Researcher: How does a binder grip a patch where greasy methionines lie among negatively charged side chains? That is the problem posed by this site on an HTH HARE-type domain-containing protein from Planctomycetota.

The target sequence is: MPIIDSILAACREVLEMEGDPQSPYWLASQMMEMKMWRASEHDVRAALENDIELRGGQSLFVKIGDDEWALRSWTGS

The starting minibinder, 82 residues long, is: SLDEFYSPEEKREALKALIELARERFGKEVGKLIFRFFAKHGYSAETLLEALRVVLSVPEGSSEEAKRKLKKLFARIIRAAQ

The predicted pose of the binder on its target:
């Protein structure tokens, strides 16, 4: 699995387990604590932003508020 | 031990299933409690099974009782690891 896809897969799993929007900092910290993948806050933010840029409405992720990220399925879609 | 029969991926899927069950029965706060504890302190097949037994022992909707029993279990798990 490409590194960016591994980061996004870890973000999805962590968000599914947390159940609420979270910052890239928190996501990076949690995926490292759970030994899922090692990525910096910068790498996680970049992966999420790139996914939105590349996929638009087809991305599994959506940015909410200032710096929080959620699963698109949580927003009624 | 029970733990040796499961891969890390299988245990993570079990954790996800446990969190989803707790969320359904008691709401997001209880689900987060379980997730945050196990993410921080680690988990085994045995400790996941103990948490599942607590979740199933509490009537659906009784979120405060579920939180109390889970925190008691978590304190016991931490003490046993010392």
């Amino acid at each position: 699995m490409p590194i960016i896809d591994s980061i996004l897969a870890a973000c999805r799993e962590v968000l599914e387990m947390e159940g609420d929007p979270q910052s890239p900092y928190w996501l990076a910290s949690q995926m490292m604590e759970m030994k899922m993948w090692r990525a910096s806050e910068h790498d996680v933010r970049a992966a999420l932003e790139n996914d939105i840029e590349l996929r638009g409405g087809q991305s599994l992720f959506v940015k909410i508020g200032d710096d929080e990220w959620a699963l698109r399925s949580w927003t009624g879609s | 031990s029970l733990d040796e029969f499961y891969s890390p991926e299988e245990k993570r899927e079990a954790l996800k299933a446990l969190i989803e069950l707790a969320r359904e029965r008691f709401g997001k706060e209880v689900g987060k409690l379980i997730f945050r504890f196990f993410a921080k302190h680690g988990y085994s097949a045995e400790t996941l099974l103990e948490a599942l037994r607590v979740v199933l022992s509490v009537p659906e909707g009784s979120s405060e009782e579920a939180k109390r029993k889970l925190k008691k279990l978590f304190a016991r798990i931490i003490r046993a690891a010392q």

Modeller: Every structure and every effect on binding here is a computed prediction, not a measurement. Each step is compared with the incumbent, the best design so far.

Researcher: Say we engineer Arg12Lys and Lys32Phe into the binder. Gain, loss, or no real change?

Modeller: A large predicted loss. In the binder's first helix, Arg12 forms a salt bridge with target Glu13 and rests against Met34 and Met36. In its second, Lys32 pairs with target Asp20. The variant has no reliable bound pose, and the blame cannot be divided between the edits.

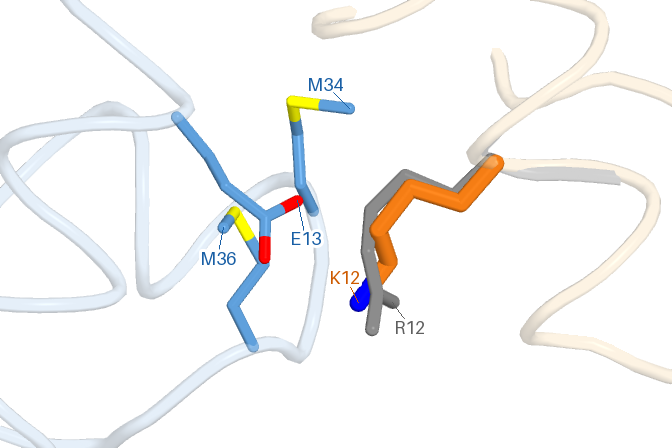
Arg12Lys overlaid on the incumbent's pose near target Glu13, Met34 and Met36, with the old side chain gray, the new one orange and target residues blue. Each close-up shows one of several predicted models, with close polar atoms joined by dashes; the text follows the consensus of the predictions, so the two can differ.

Researcher: What's Arg36Leu likely to do to binding?

Modeller: Diminish it sharply, by prediction. Binder Arg36, in the second helix, makes a salt bridge to target Glu18. Leucine has no charge to offer, and the binder's placement becomes uncertain.

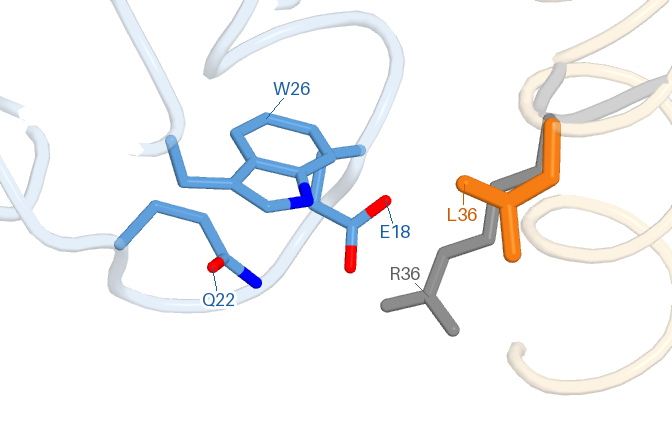
Arg36Leu overlaid on the incumbent's pose near target Glu18, Gln22 and Trp26.

Researcher: What happens to binding with Arg23Ile and Ala39Gly?

Modeller: It is expected to fall steeply. Arg23, in the binder's first helix, hydrogen-bonds to the backbone of target Glu16 and Met17, while Ala39, in its second, touches target Met34. No dependable pose emerges. Isoleucine cannot make those bonds and glycine can loosen a helix, so either may be responsible.

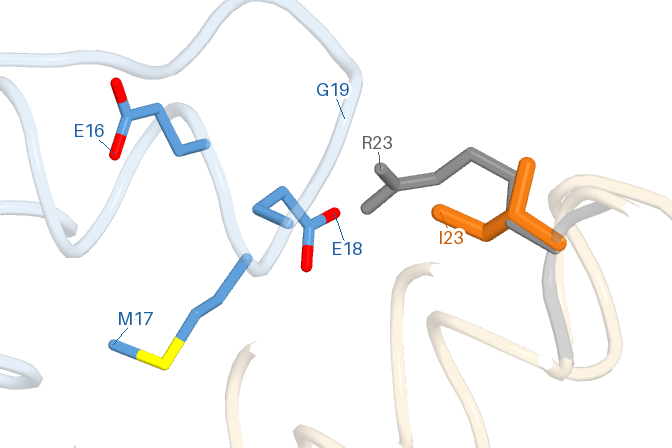
Arg23Ile overlaid on the incumbent's pose near target Glu16 and Met17.

Researcher: Say we put in Arg36Met. Gain, loss, or no real change?

Modeller: A large computed loss, with the docking unresolved. Methionine is long and flexible like arginine, yet fares as leucine does. That suggests target Glu18 needs a charged partner here.

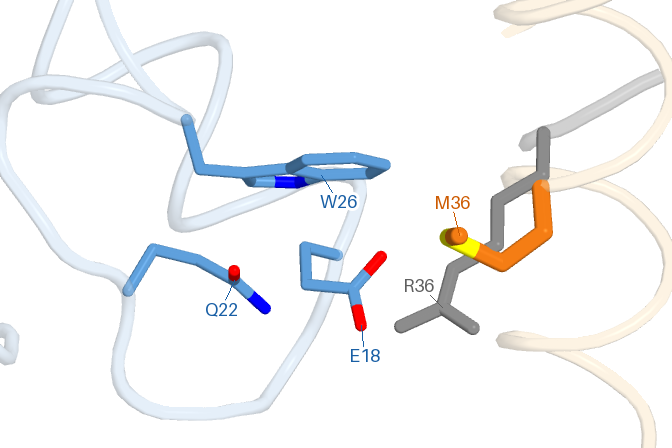
Arg36Met with target Glu18, Gln22 and Trp26.

Researcher: What are Leu15Met and Arg23Asn likely to do?

Modeller: Greatly diminish predicted binding. Leu15, in the binder's first helix, lies against target Met17, and the variant's contacts are too uncertain to read. Asparagine may be too short to reach the backbone that arginine holds, though Leu15Met could also contribute.

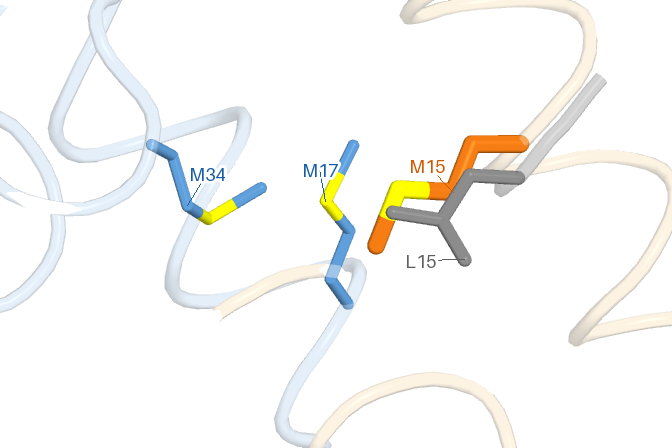
Leu15Met with target Met17 and Met34.

Researcher: What happens in the variant with Phe35Gln and Arg36His?

Modeller: Modelled binding drops a long way. Phe35, in the binder's second helix, nestles among target Met17, Glu18, Trp26 and Met34. Glutamine gives up that ring, and mostly neutral histidine is probably a poor partner for target Glu18. No credible pose remains, and the starting design is still the incumbent.

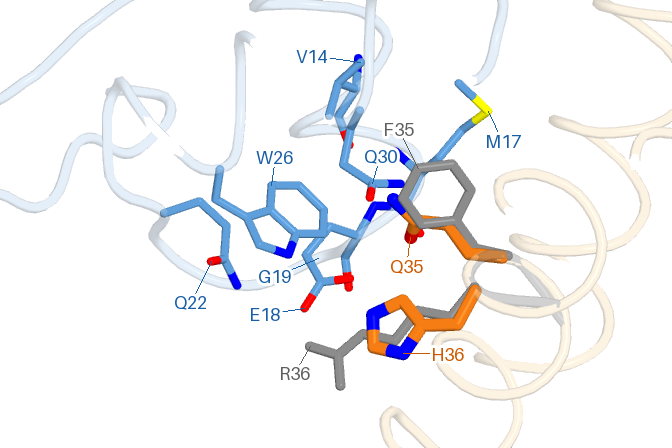
Phe35Gln and Arg36His overlaid on the incumbent's pose near target Met17, Glu18 and Trp26.

Researcher: Say we engineer in Lys40Arg. Gain, loss, or no real change?

Modeller: A predicted gain. At this second-helix position, lysine and arginine both merely graze target Glu33, and binder Leu15 loses its packing against target Met17, so the contacts don't explain the improvement. Lys40Arg is carried forward.

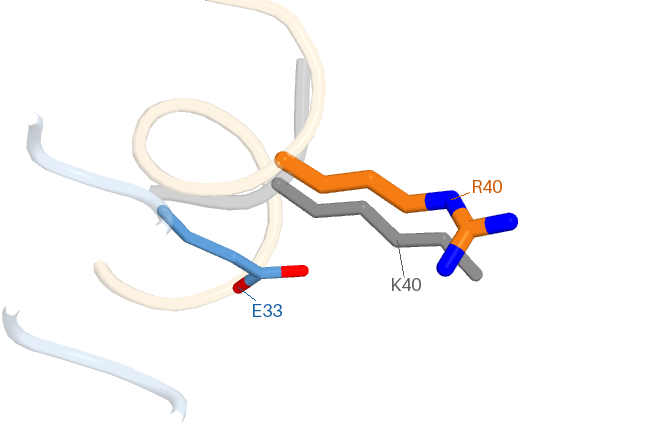
Lys40Arg with target Glu33.

Researcher: What are Glu13Ala and Glu20Leu in the binder likely to do?

Modeller: Greatly enhance predicted binding. Both are in the first helix. Binder Glu13 sits near the target's own Glu13, like charge against like, whereas alanine touches target Met1. Binder Glu20 has no lasting contact, while leucine brushes target Glu16, against which binder Lys16 now also settles. Shedding negative charge beside an acidic surface plausibly helps, but neither edit can be credited alone. Both join the incumbent.

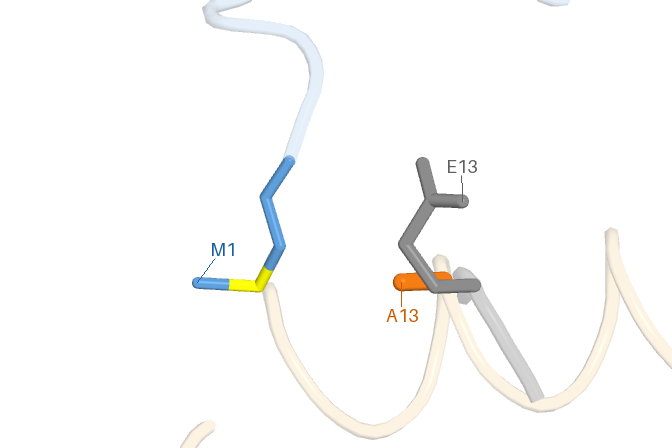
Glu13Ala with target Met1.

Researcher: What happens to binding in the Lys28Glu variant?

Modeller: It is predicted to plunge. Lys28, in the binder's second helix, hydrogen-bonds to the backbone of target Gly19 and pairs with Asp20. Glutamate would presumably repel that aspartate, and the variant finds no convincing pose.

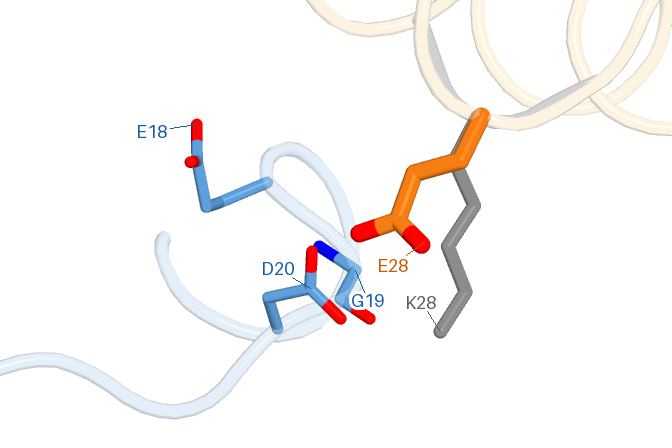
Lys28Glu overlaid on the incumbent's pose near target Gly19 and Asp20.

Researcher: Say we combine Leu20Val and Phe35Tyr. Gain, loss, or no real change?

Modeller: A large modelled loss. Valine gives up the light touch on target Glu16. Tyrosine keeps target Met17, Glu18 and Met34 and adds a hydrogen bond to Gln30, but loses Val14, which phenylalanine reaches in the incumbent. Binder Lys28 also lets go of target Gly19 and Asp20, and binder Lys32 stops leaning on target Glu18. The new bond may come at the cost of the surrounding fit, though the edits aren't separated.

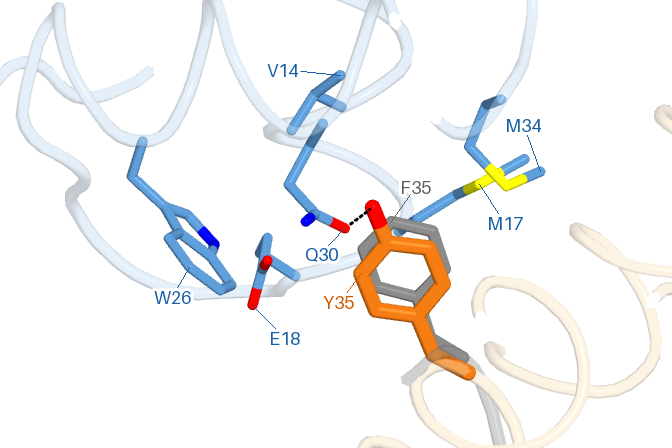
Phe35Tyr with target Val14, Met17, Glu18, Gln30 and Met34.

Researcher: What are Arg23Leu and Phe35His likely to do?

Modeller: Weaken computed binding severely, leaving no trustworthy pose. Leucine cannot replace arginine's hydrogen bonds to the target backbone, and histidine is smaller and more polar than phenylalanine. Either could account for it.

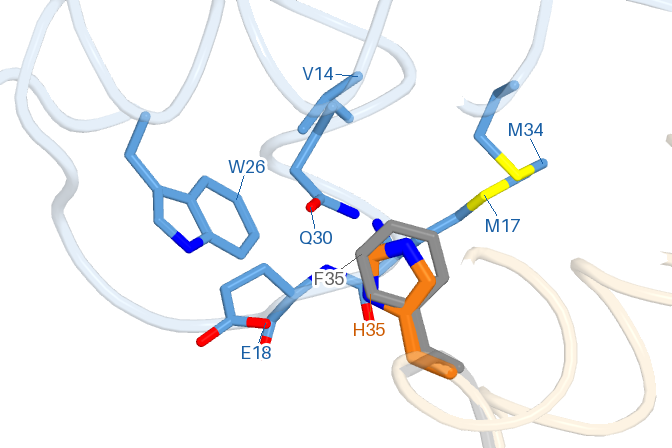
Phe35His overlaid on the incumbent's pose near target Val14, Met17, Glu18 and Met34.

Researcher: What happens with Phe35Val alone?

Modeller: Predicted binding goes far down, and the binder cannot be placed reliably. Valine is still hydrophobic, so the position apparently needs the ring's size and shape to span target Val14, Met17, Glu18 and Met34.

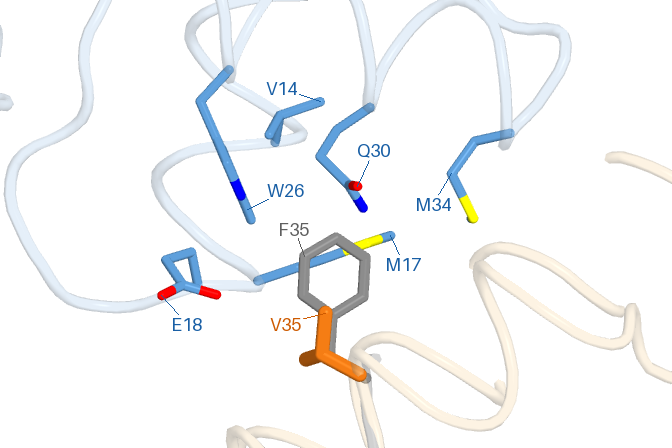
Phe35Val overlaid on the incumbent's pose near target Val14, Met17, Glu18 and Met34.

Researcher: Say we introduce Leu20Lys. Gain, loss, or no real change?

Modeller: A predicted loss. Leucine skims target Glu16, but lysine makes no stable contact despite its complementary charge, and binder Arg12 slips off target Met36. The contacts offer no clear mechanism.

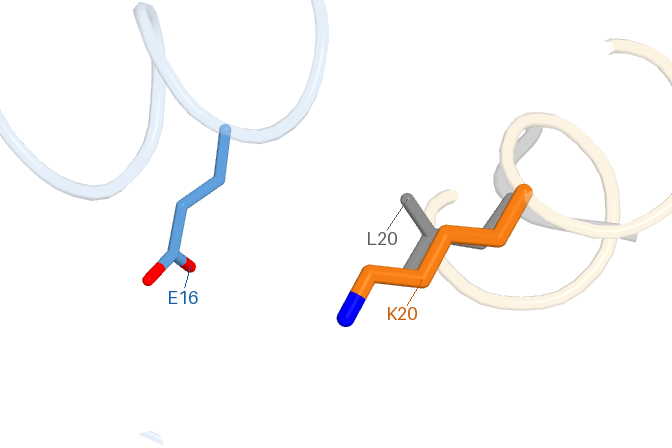
Leu20Lys with target Glu16.

Researcher: What are Glu9Met and Arg40Met likely to do?

Modeller: Likely nothing much, by prediction. Binder position 9, in the first helix, contacts target Met1 with either side chain. In the incumbent, Arg40 now has a salt bridge to target Glu33, which methionine only grazes. Either that bridge matters little or the edits offset each other. Neither is kept.

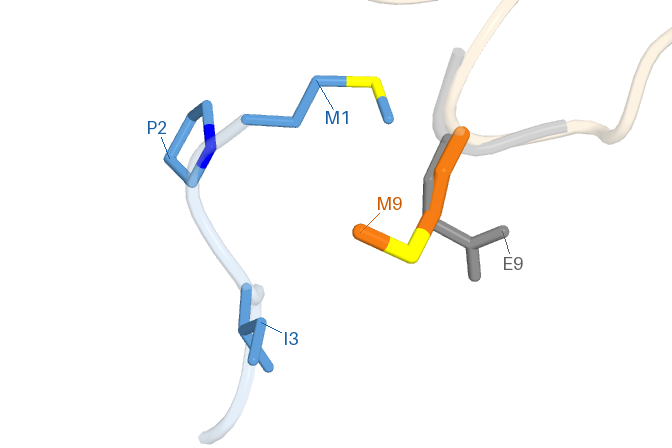
Glu9Met with target Met1, Pro2 and Ile3.

Researcher: What happens to binding in the Lys32Leu variant?

Modeller: It is expected to drop heavily. The incumbent's Lys32 lies along target Glu18 and Asp20 and forms salt bridges with both. With leucine the pose is uncertain, probably because those acids lose a shared partner.

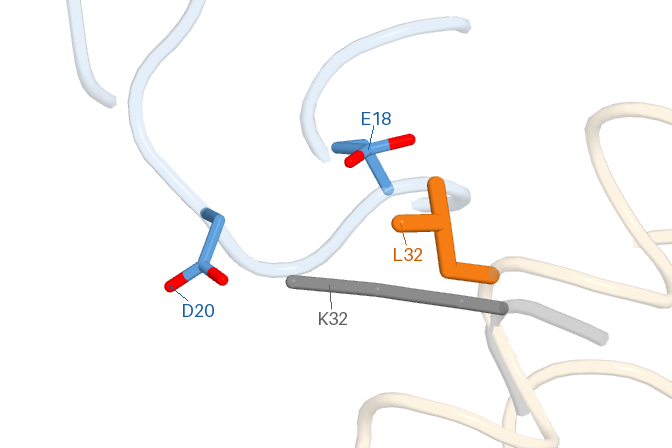
Lys32Leu with target Glu18 and Asp20.

Researcher: Say we engineer in Leu15Glu and Ala39Phe. Gain, loss, or no real change?

Modeller: A large computed loss, without a settled pose. Binder Leu15 just reaches target Met34, and binder Ala39 sits against it. Glutamate brings charge to a greasy spot and phenylalanine may crowd it, but their effects can't be told apart.

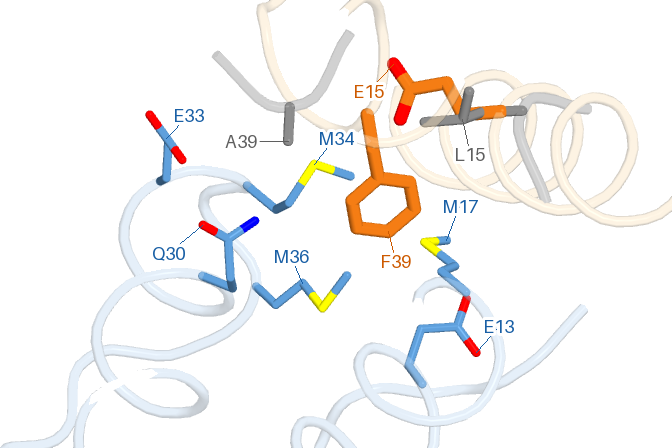
Ala39Phe and Leu15Glu overlaid on the incumbent's pose near target Met17, Glu33 and Met34.

Researcher: What's Lys32Tyr likely to do to binding?

Modeller: Diminish it greatly in the prediction, with no clear docking. Tyrosine can donate a hydrogen bond but cannot form lysine's salt bridges to target Glu18 and Asp20. Together with leucine and phenylalanine here, that points to a need for positive charge.

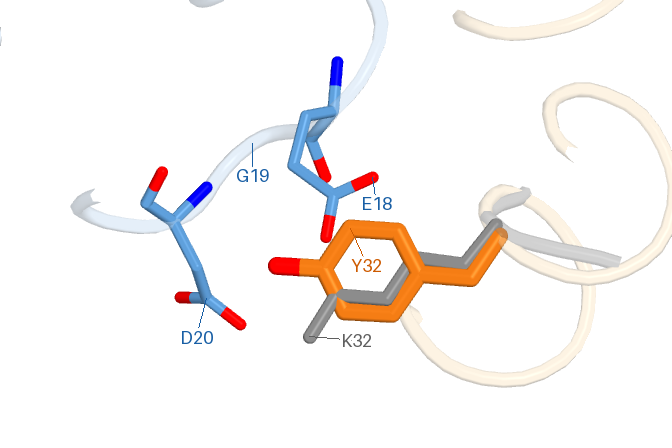
Lys32Tyr overlaid on the incumbent's pose near target Glu18, Gly19 and Asp20.

Researcher: Which design comes out best overall?

Modeller: The one carrying Glu13Ala, Glu20Leu and Lys40Arg. It is predicted to bind far better than the start, with a confidently modelled interface.

Its sequence is: SLDEFYSPEEKRAALKALILLARERFGKEVGKLIFRFFARHGYSAETLLEALRVVLSVPEGSSEEAKRKLKKLFARIIRAAQ

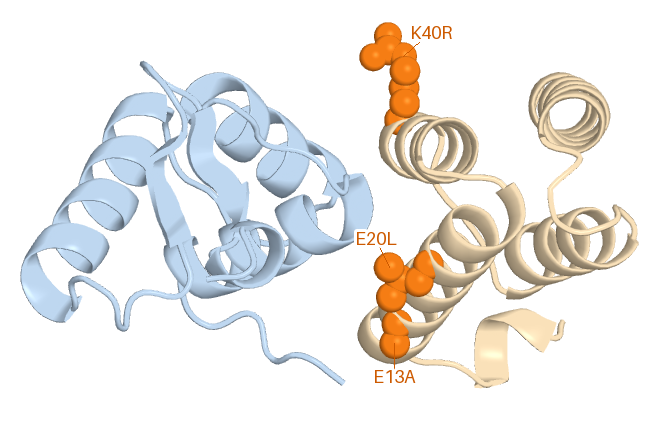
The final complex, with the target pale blue, the binder pale orange and side chains that differ from the start as orange spheres.

Researcher: So what does this target want from a binder?

Modeller: The predictions favor a hydrophobic centre ringed by positive charge. Single edits make the strongest case for binder Phe35 against target Met17 and Met34, and for binder Lys28, Lys32 and Arg36 around target Glu18 and Asp20. Binder Arg12, Arg23 and a small Ala39 look worth keeping, though that evidence comes from paired edits. Binder Lys16, Ile19 and Tyr43 also make contacts but are untested.

At the edges, the predictions prefer arginine to lysine at binder position 40, and alanine at 13 with leucine at 20 to a pair of glutamates. They argue against acids facing the target's acids, uncharged replacements for binder Lys32 or Arg36, and smaller or more polar substitutes for binder Phe35. Extra positive charge is not automatically favored, as Leu20Lys shows: it seems to pay where it reaches a partner on the target.